The target is a BetR domain protein from Occultella.

Target sequence: MDEDSEARAVDATVTATVRGLAHSRRVTSASLAQLCGIGTSQMTARLNGRASWKLREVVLLARYFQVSLDDLVSGNVSLAPRPKR

Starting nanobody (VHH), numbered sequentially: DVQLVESGGGLVQAGGSLRVSCAASGRTSSIYAMGWFRQAPGKEREFVAAIIFIIDFTYYADSVKGRFTISRDSAKNTVYLQMNSLKPEDTAVYYCAAVGDNRLRLFYIGENYNYWGQGTQVTVSS

Predicted starting complex, target first:
């Protein structure tokens, strides 16, 4: 796997991780956009793999979801929905 | 436990199409993701495609993007790899793999998959 392919795979891993966390914690794409300070169409592009994540966005999402940066970029997160109270 | 069985491999001419299948049996409710890997003689096993069920996420290696499509039939616990515009360099044993827990991991890393099939040979003649 060359450098460009690996970079795309890591970016796709962030996408899968963010979608997985949003699914398990029932967070909307609109909320993700607001959290990252970007437009809804910009967030949709990221979630659909049409645009790359910026480091700032990854940091903000890691903080919001309370996961380490390493777990966020490696996909080491649970896909199960959190139990309701 | 989980058992995976690939089928549908064979000989096909360059430019042709082939669909391989992976049927899962056993405790299939624990499967959250499945992937396809391939290994040509004398080469290391390489990632081809993956699907993560619950978020409906698919990803493809650059070498197959636009030509191959991974899909799922949840009613039959079967994953497919539709291979179009086949090239001689696509010749390999194709392996199905599955993740049997609910943790997302690097989907392109074979070591993260718990279950593996026996493989099916795909041969593309020029």
């Amino acid at each position: 796997m060359d450098e460009d392919s690996e970079a795309r795979a890591v970016d796709a891993t962030v996408t899968a991780t963010v979608r997985g966390l949003a699914h398990s914690r029932r967070v909307t794409s609109a909320s993700l956009a607001q959290l990252c300070g970007i437009g809804t169409s910009q967030m949709t592009a990221r979630l659909n793999g049409r645009a790359s994540w910026k480091l700032r966005e990854v940091v903000l999402l890691a903080r919001y979801f309370q996961v380490s940066l390493d777990d966020l970029v490696s996909g080491n997160v649970s896909l199960a929905p959190r139990p309701k109270r | 436990d989980v058992q995976l069985v690939e089928s549908g491999g064979g000989l096909v001419q360059a430019g042709g199409s082939l669909r391989v299948s992976c049927a899962a049996s056993g405790r299939t409710s624990s499967i959250y993701a499945m992937g396809w890997f391939r290994q040509a003689p004398g080469k290391e096993r390489e990632f081809v495609a993956a699907i993560i069920f619950i978020i409906d996420f698919t990803y493809y290696a650059d070498s197959v993007k636009g030509r191959f499509t991974i899909s799922r039939d949840s009613a039959k616990n079967t994953v497919y790899l539709q291979m179009n515009s086949l090239k001689p360099e696509d010749t390999a044993v194709y392996y199905c793999a599955a993740v049997g827990d609910n943790r997302l991991r690097l989907f392109y890393i074979g070591e993260n998959y718990n279950y593996w099939g026996q493989g099916t040979q795909v041969t593309v003649s020029s």

Every structure and binding call here comes from prediction, and none from measurement.

The first candidate carries F107S. Binder F107, in CDR3, packs against the target's helical residues A12 and T13. What F107S is predicted to do to binding is weaken it greatly. The variant has no reliable bound pose, probably because a small polar serine cannot cover the surface the ring did. The starting design remains the current lead.

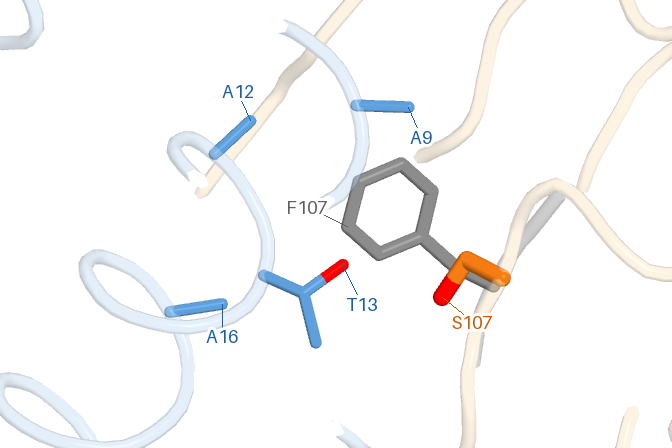
F107S beside target A9, A12, T13 and A16, with the old side chain gray, the new one orange and target residues blue. Dashes in these pictures mark polar contacts in a single prediction; the text goes by what most predictions agree on, which may be fewer bonds.

R103E changes a CDR3 arginine that hydrogen bonds to target loop residue N76, including its backbone, and rests on target V77. The variant is predicted to leave this binder less able to bind. Glutamate keeps the V77 packing but loses the bonds to N76, plausibly because it cannot donate hydrogen bonds as arginine does. The edit is dropped.

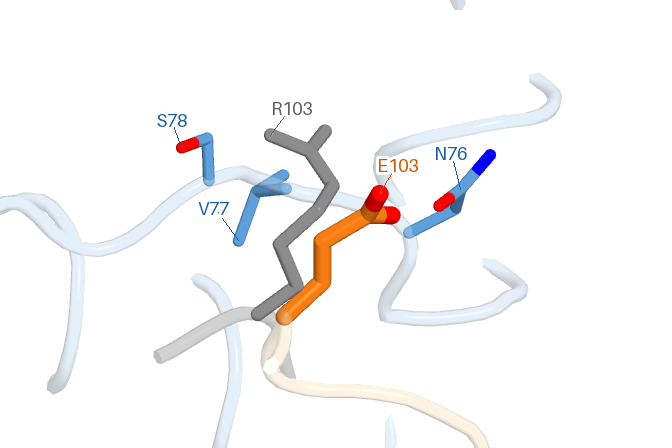
R103E with target N76, V77 and S78.

F57Y adds a hydroxyl to a CDR2 ring lying on the target's helical A12, T15 and A16. Per the model, binding moves downward relative to the current lead. Tyrosine hydrogen bonds to the target's A12 backbone and packs on T15, A16 and R19. The new bond may not repay the lost packing on A12 and the cost of burying a hydroxyl. F57 stays.

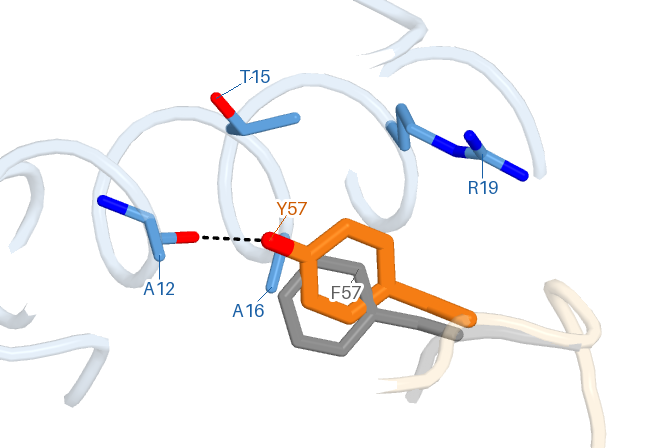
F57Y with target A12, T15, A16 and R19.

Y108D replaces a CDR3 tyrosine that covers target M1 and A9. Taken on its own, it appears in the model to disfavor binding strongly. Aspartate only grazes those residues, and binder Y59 loses its hydrogen bond to the target's A9 backbone. A short, charged side chain seems a poor match for this nonpolar patch, and Y108 is kept.

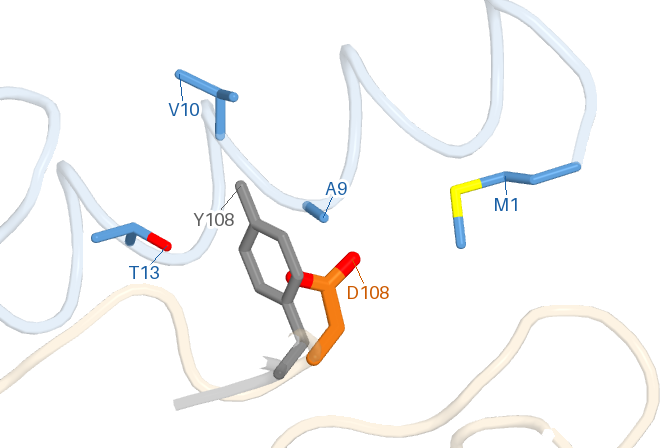
Y108D with target M1, A9, V10 and T13.

The next candidate pairs Y32S with F107L. Binder Y32, in CDR1, touches target L79, while F107 sits on target A12 and T13. One would expect this variant to bind far more weakly than the current lead. Neither new residue holds a steady contact, and binder Y59 again loses its bond to target A9. Leucine may be too small to replace the ring, though the loss of Y32 could also contribute. Neither edit is kept.

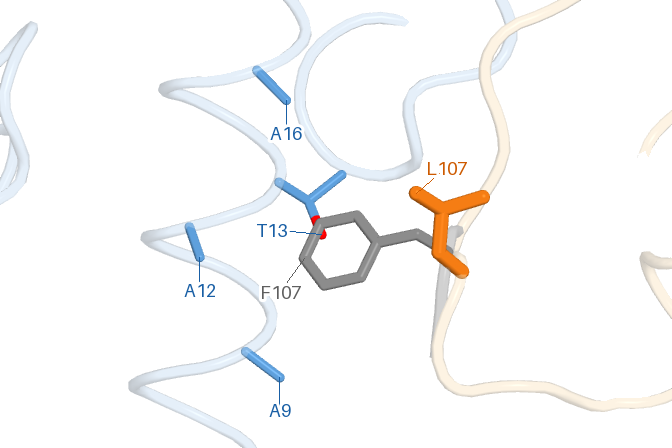
F107L with target A9, A12, T13 and A16.

I55Y and L106F come together. In CDR2, I55 packs on target A16, R19 and H23, and its backbone hydrogen bonds to R19. In CDR3, L106 packs on target T13 and S74 and pairs with the S74 backbone. With both engineered in, the target is predicted to find the binder an essentially unchanged partner.

Y55 bonds to the target's A16 backbone and packs on R19 and G20, giving up H23 and the old bond to R19. F106 adds target V10 and V73. Elsewhere, binder Y32 gains target P81, binder R103 loses a bond to target N76, and binder L104 leaves target A16 and T17. Gains and losses may cancel, and the current lead stands.

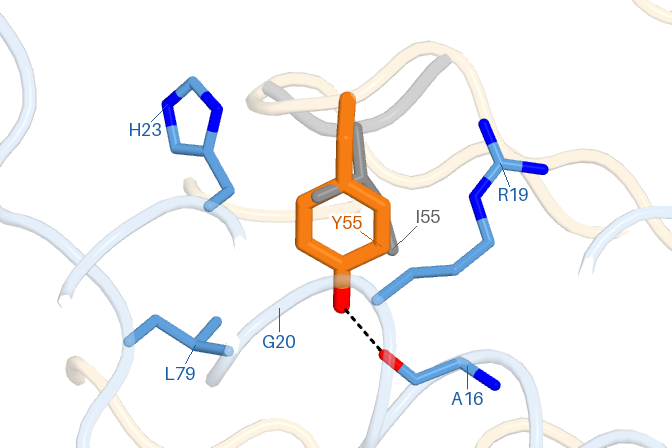
I55Y with target A16, R19, G20, H23 and L79.

L106F is then tried alone, again replacing the leucine on target T13 and S74. Its predicted effect on binding is to strengthen it. Phenylalanine keeps those contacts and the backbone bond while reaching target V10 and V73, so the larger ring probably fills nonpolar space that leucine left open. Binder L104 gains a backbone bond to target G75 and binder Y108 reaches target E6, although binder Y32 slips off target L79. This becomes the current lead, and the comparison suggests that I55Y offset the benefit in the previous candidate.

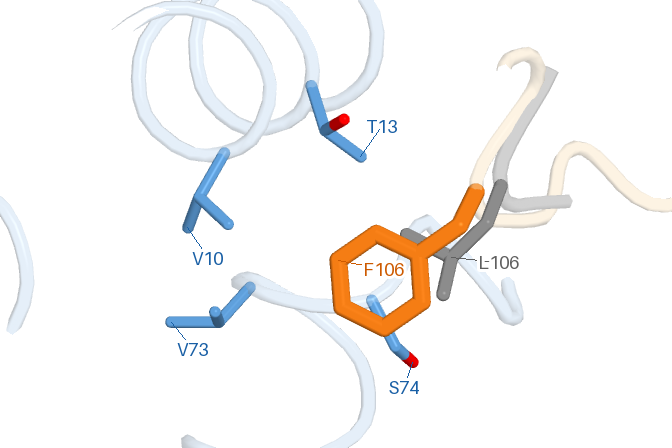
L106F with target V10, T13, V73 and S74.

F57Q and R103L alter the ring on target A12, T15 and A16 and the arginine bonded to target N76. The variant is predicted to be much less able to bind, and no dependable complex emerges. Glutamine puts a polar group where a ring packed and leucine has no side-chain donor, so either could be responsible. Both are discarded.

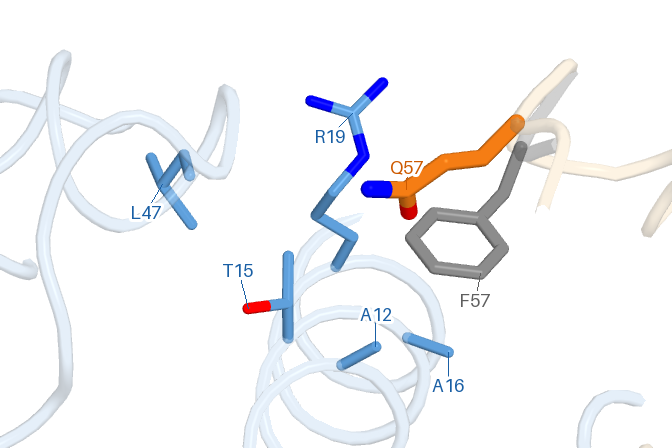
F57Q with target A12, T15, A16, R19 and L47.

R103Y with F107N changes the residue gripping target N76 and V77 and the ring on target A12 and T13. Modelled binding moves sharply downward, with no convincing placement of the binder. A small polar residue at 107 echoes F107S and might be enough to explain this, but the tyrosine's share is unknown. The current lead is unchanged.

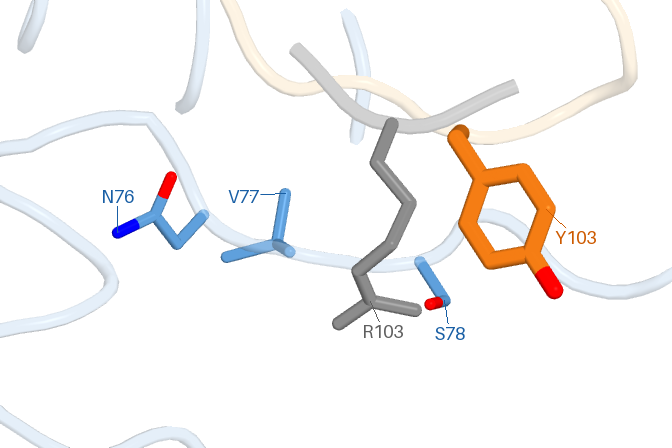
R103Y with target N76, V77 and S78.

R103Y next accompanies I52P. Binder I52, in CDR2, only brushes target A16 and L79, whereas R103 bonds to target N76. Together, the edits appear to disfavor predicted binding heavily, and the pose is again uncertain. Proline could distort CDR2, or tyrosine could fail to replace arginine's bonds. Neither is carried forward.

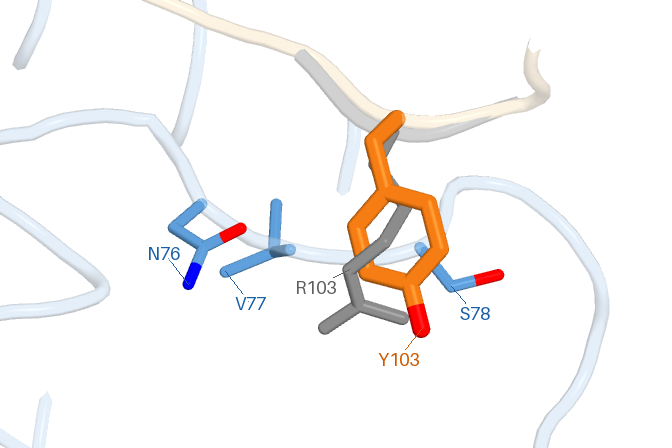
R103Y, from the candidate with I52P, beside target N76, V77 and S78.

F57P and L104F follow. F57 covers target A12, T15 and A16, and CDR3 residue L104 packs on target A16, G75 and L79, with a backbone bond to G75. One would expect far weaker binding than the current lead's. The model finds no trustworthy pose. Proline removes the aromatic surface and constrains the backbone, while phenylalanine may crowd the space at 104, and the two effects cannot be separated. Both are dropped.

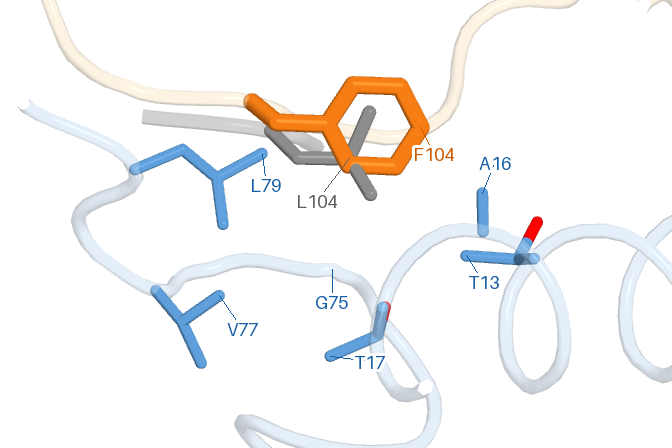
L104F with target T13, A16, T17, G75, V77 and L79.

F57W and F106M exchange the ring on target A12, T15 and A16 and the ring on target V10, T13, V73 and S74. With these engineered in, the target is predicted to find the binder a looser partner. Tryptophan trades T15 for R19, and methionine holds only S74. Binder L104 loses its bond to target G75, and binder Y108 leaves target E6. Reduced packing at 106 is a plausible cause, though W57 may contribute. Both phenylalanines stay.

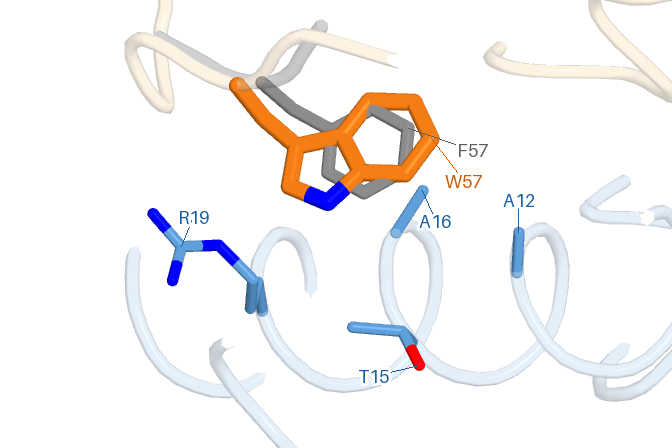
F57W with target A12, T15, A16 and R19.

I55Q and F106N put amides in place of the isoleucine on target A16, R19 and H23 and the ring on target V10, T13, V73 and S74. What the pair does to predicted binding is weaken it severely. No well-defined complex forms, perhaps because nonpolar packing is removed in two CDRs at once. The pair is set aside.

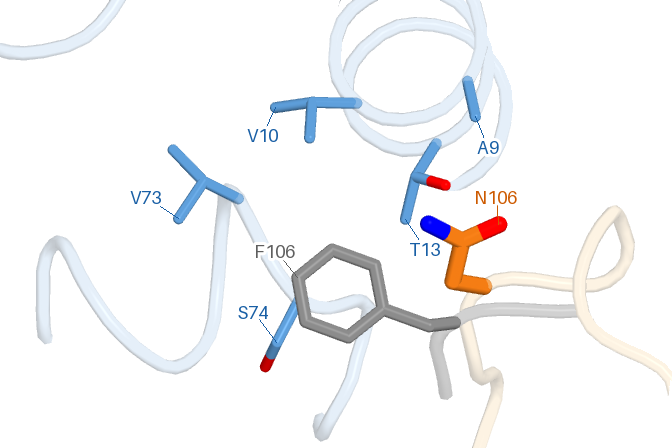
F106N with target A9, V10, T13, V73 and S74.

N102H is combined with Y108D. In the current lead, CDR3 residue N102 hydrogen bonds to target S78, pairs with the L79 backbone and touches A80, while Y108 covers target M1, E6 and A9. The variant is predicted to leave the binder far less able to bind. Histidine keeps L79 and A80 but loses the S78 bond, and aspartate hardly reaches M1 and A9. Y108D was already costly alone, so this says little about histidine. Neither is kept.

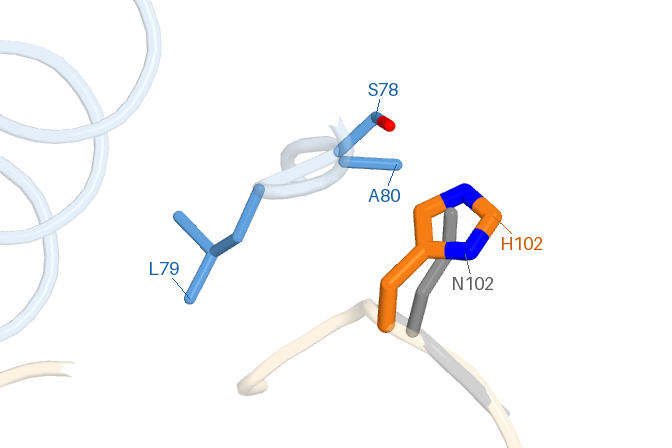
N102H with target S78, L79 and A80.

Another candidate carries I31T and L104I. Binder I31, in CDR1, has no lasting contact with the target, and L104 sits against target A16, G75 and L79. Per the model, binding moves upward. T31 is likewise out of contact. I104 keeps A16, L79 and the backbone bond to G75 but no longer packs on G75, and binder Y32 regains target L79. The contacts do not clearly explain the gain, and neither edit is tested alone. Both enter the current lead.

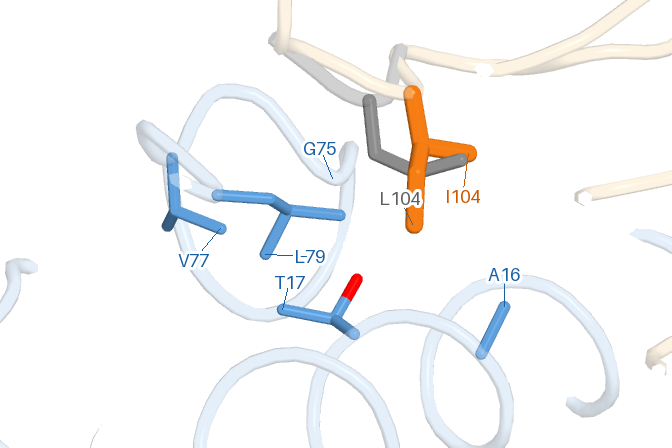
L104I with target A16, T17, G75, V77 and L79.

F57M and Y108M replace the rings on target A12, T15 and A16 and on target M1, E6 and A9. Taken together, they appear to disfavor modelled binding strongly. M57 touches only A16 and R19, and M108 only A9. Binder Y32 also loses target L79, binder I55 loses target H23, and binder Y59 loses its bond to target A9. Flexible chains apparently cover this helical surface less well than flat rings, and both edits are dropped.

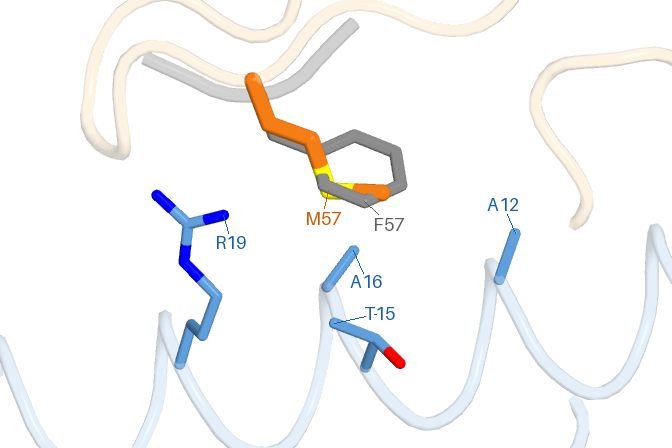
F57M with target A12, T15, A16 and R19.

Y32I and F106S change the tyrosine now on target L79 and P81 and the ring on target V10, T13, V73 and S74. One would expect this variant to bind more weakly than the current lead. I32 retains only L79. Serine keeps the backbone pairing with S74 and adds a hydrogen bond to that backbone, but the ring's packing is gone, and binder Y108 leaves target E6. The added bond seems not to make up for the packing lost across both sites. The current lead stands.

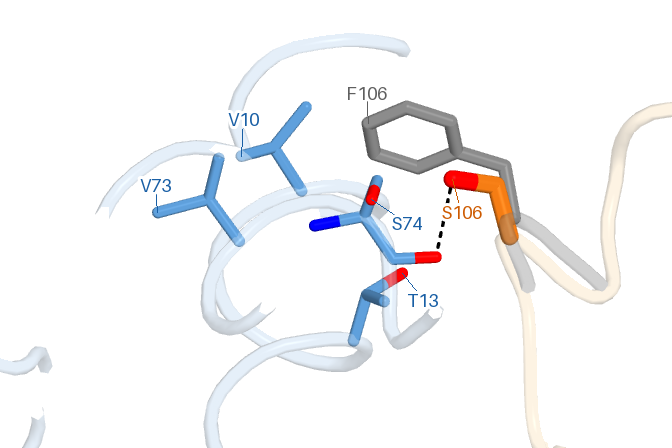
F106S with target V10, T13, V73 and S74.

I104R and F107V alter neighboring parts of CDR3: I104 rests on target A16 and L79 and pairs with the G75 backbone, and F107 rests on target A12 and T13. With both engineered in, the target is predicted to find the binder a much looser partner. No credible pose results. Arginine brings charge to a nonpolar spot and valine shortens the reach at 107, so either may be at fault. Neither is retained.

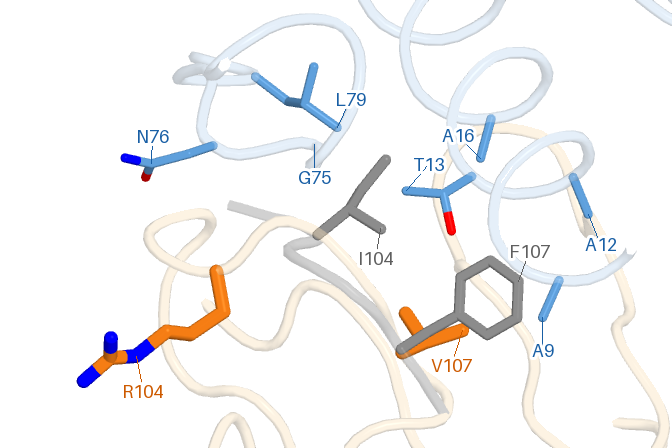
I104R and F107V laid onto the earlier design's pose, with target A9, A12, T13, A16, G75, N76 and L79.

Y108D is tried alone on the current lead, where the tyrosine covers target M1, E6 and A9. Its predicted effect is to weaken binding greatly. Aspartate just skims A9, and its charge may also be unwelcome near E6. The edits gained since the start do not appear to make the ring dispensable, so Y108 stays.

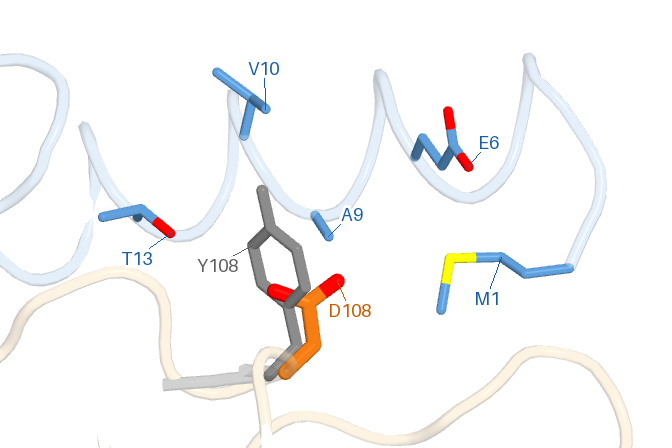
Y108D with target M1, E6, A9, V10 and T13.

The best design overall carries I31T, L104I and L106F. It has a confidently modelled interface and is predicted to bind far better than the starting nanobody.

Final sequence: DVQLVESGGGLVQAGGSLRVSCAASGRTSSTYAMGWFRQAPGKEREFVAAIIFIIDFTYYADSVKGRFTISRDSAKNTVYLQMNSLKPEDTAVYYCAAVGDNRIRFFYIGENYNYWGQGTQVTVSS

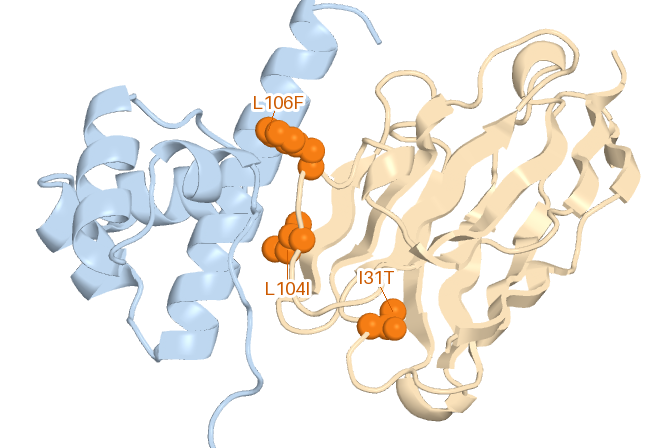
The whole final complex, with the target pale blue, the binder pale orange and the side chains that differ from the start as orange spheres.

The predictions favor aromatic side chains spread over the target's helical surface: binder F57 on target A12, T15 and A16, F107 on target A12 and T13, Y108 on target M1, E6 and A9, and F106 on target V10, T13, V73 and S74. Binder I54 and I55 extend the packing to target H23. Binder Y59 bonds to the target's A9 backbone and framework D62 to target S5 and R8, although I54, Y59 and D62 are never varied.

Along target S74 to L79, the predictions favor CDR3 backbone hydrogen bonding from binder positions 102 and 104 to 106, with arginine at 103 bonding to target N76. A branched aliphatic residue at binder 104 suits target A16 and L79, and binder Y32 covers target L79 and P81.

They argue against serine at binder 107, acidic residues at 103 or 108, and even an added hydroxyl at 57. On the less direct evidence of paired edits, they also discourage smaller or more flexible replacements for the rings, proline in CDR2, and bulk or charge at 104. Trading nonpolar packing for a new hydrogen bond brings no predicted gain in any of these candidates.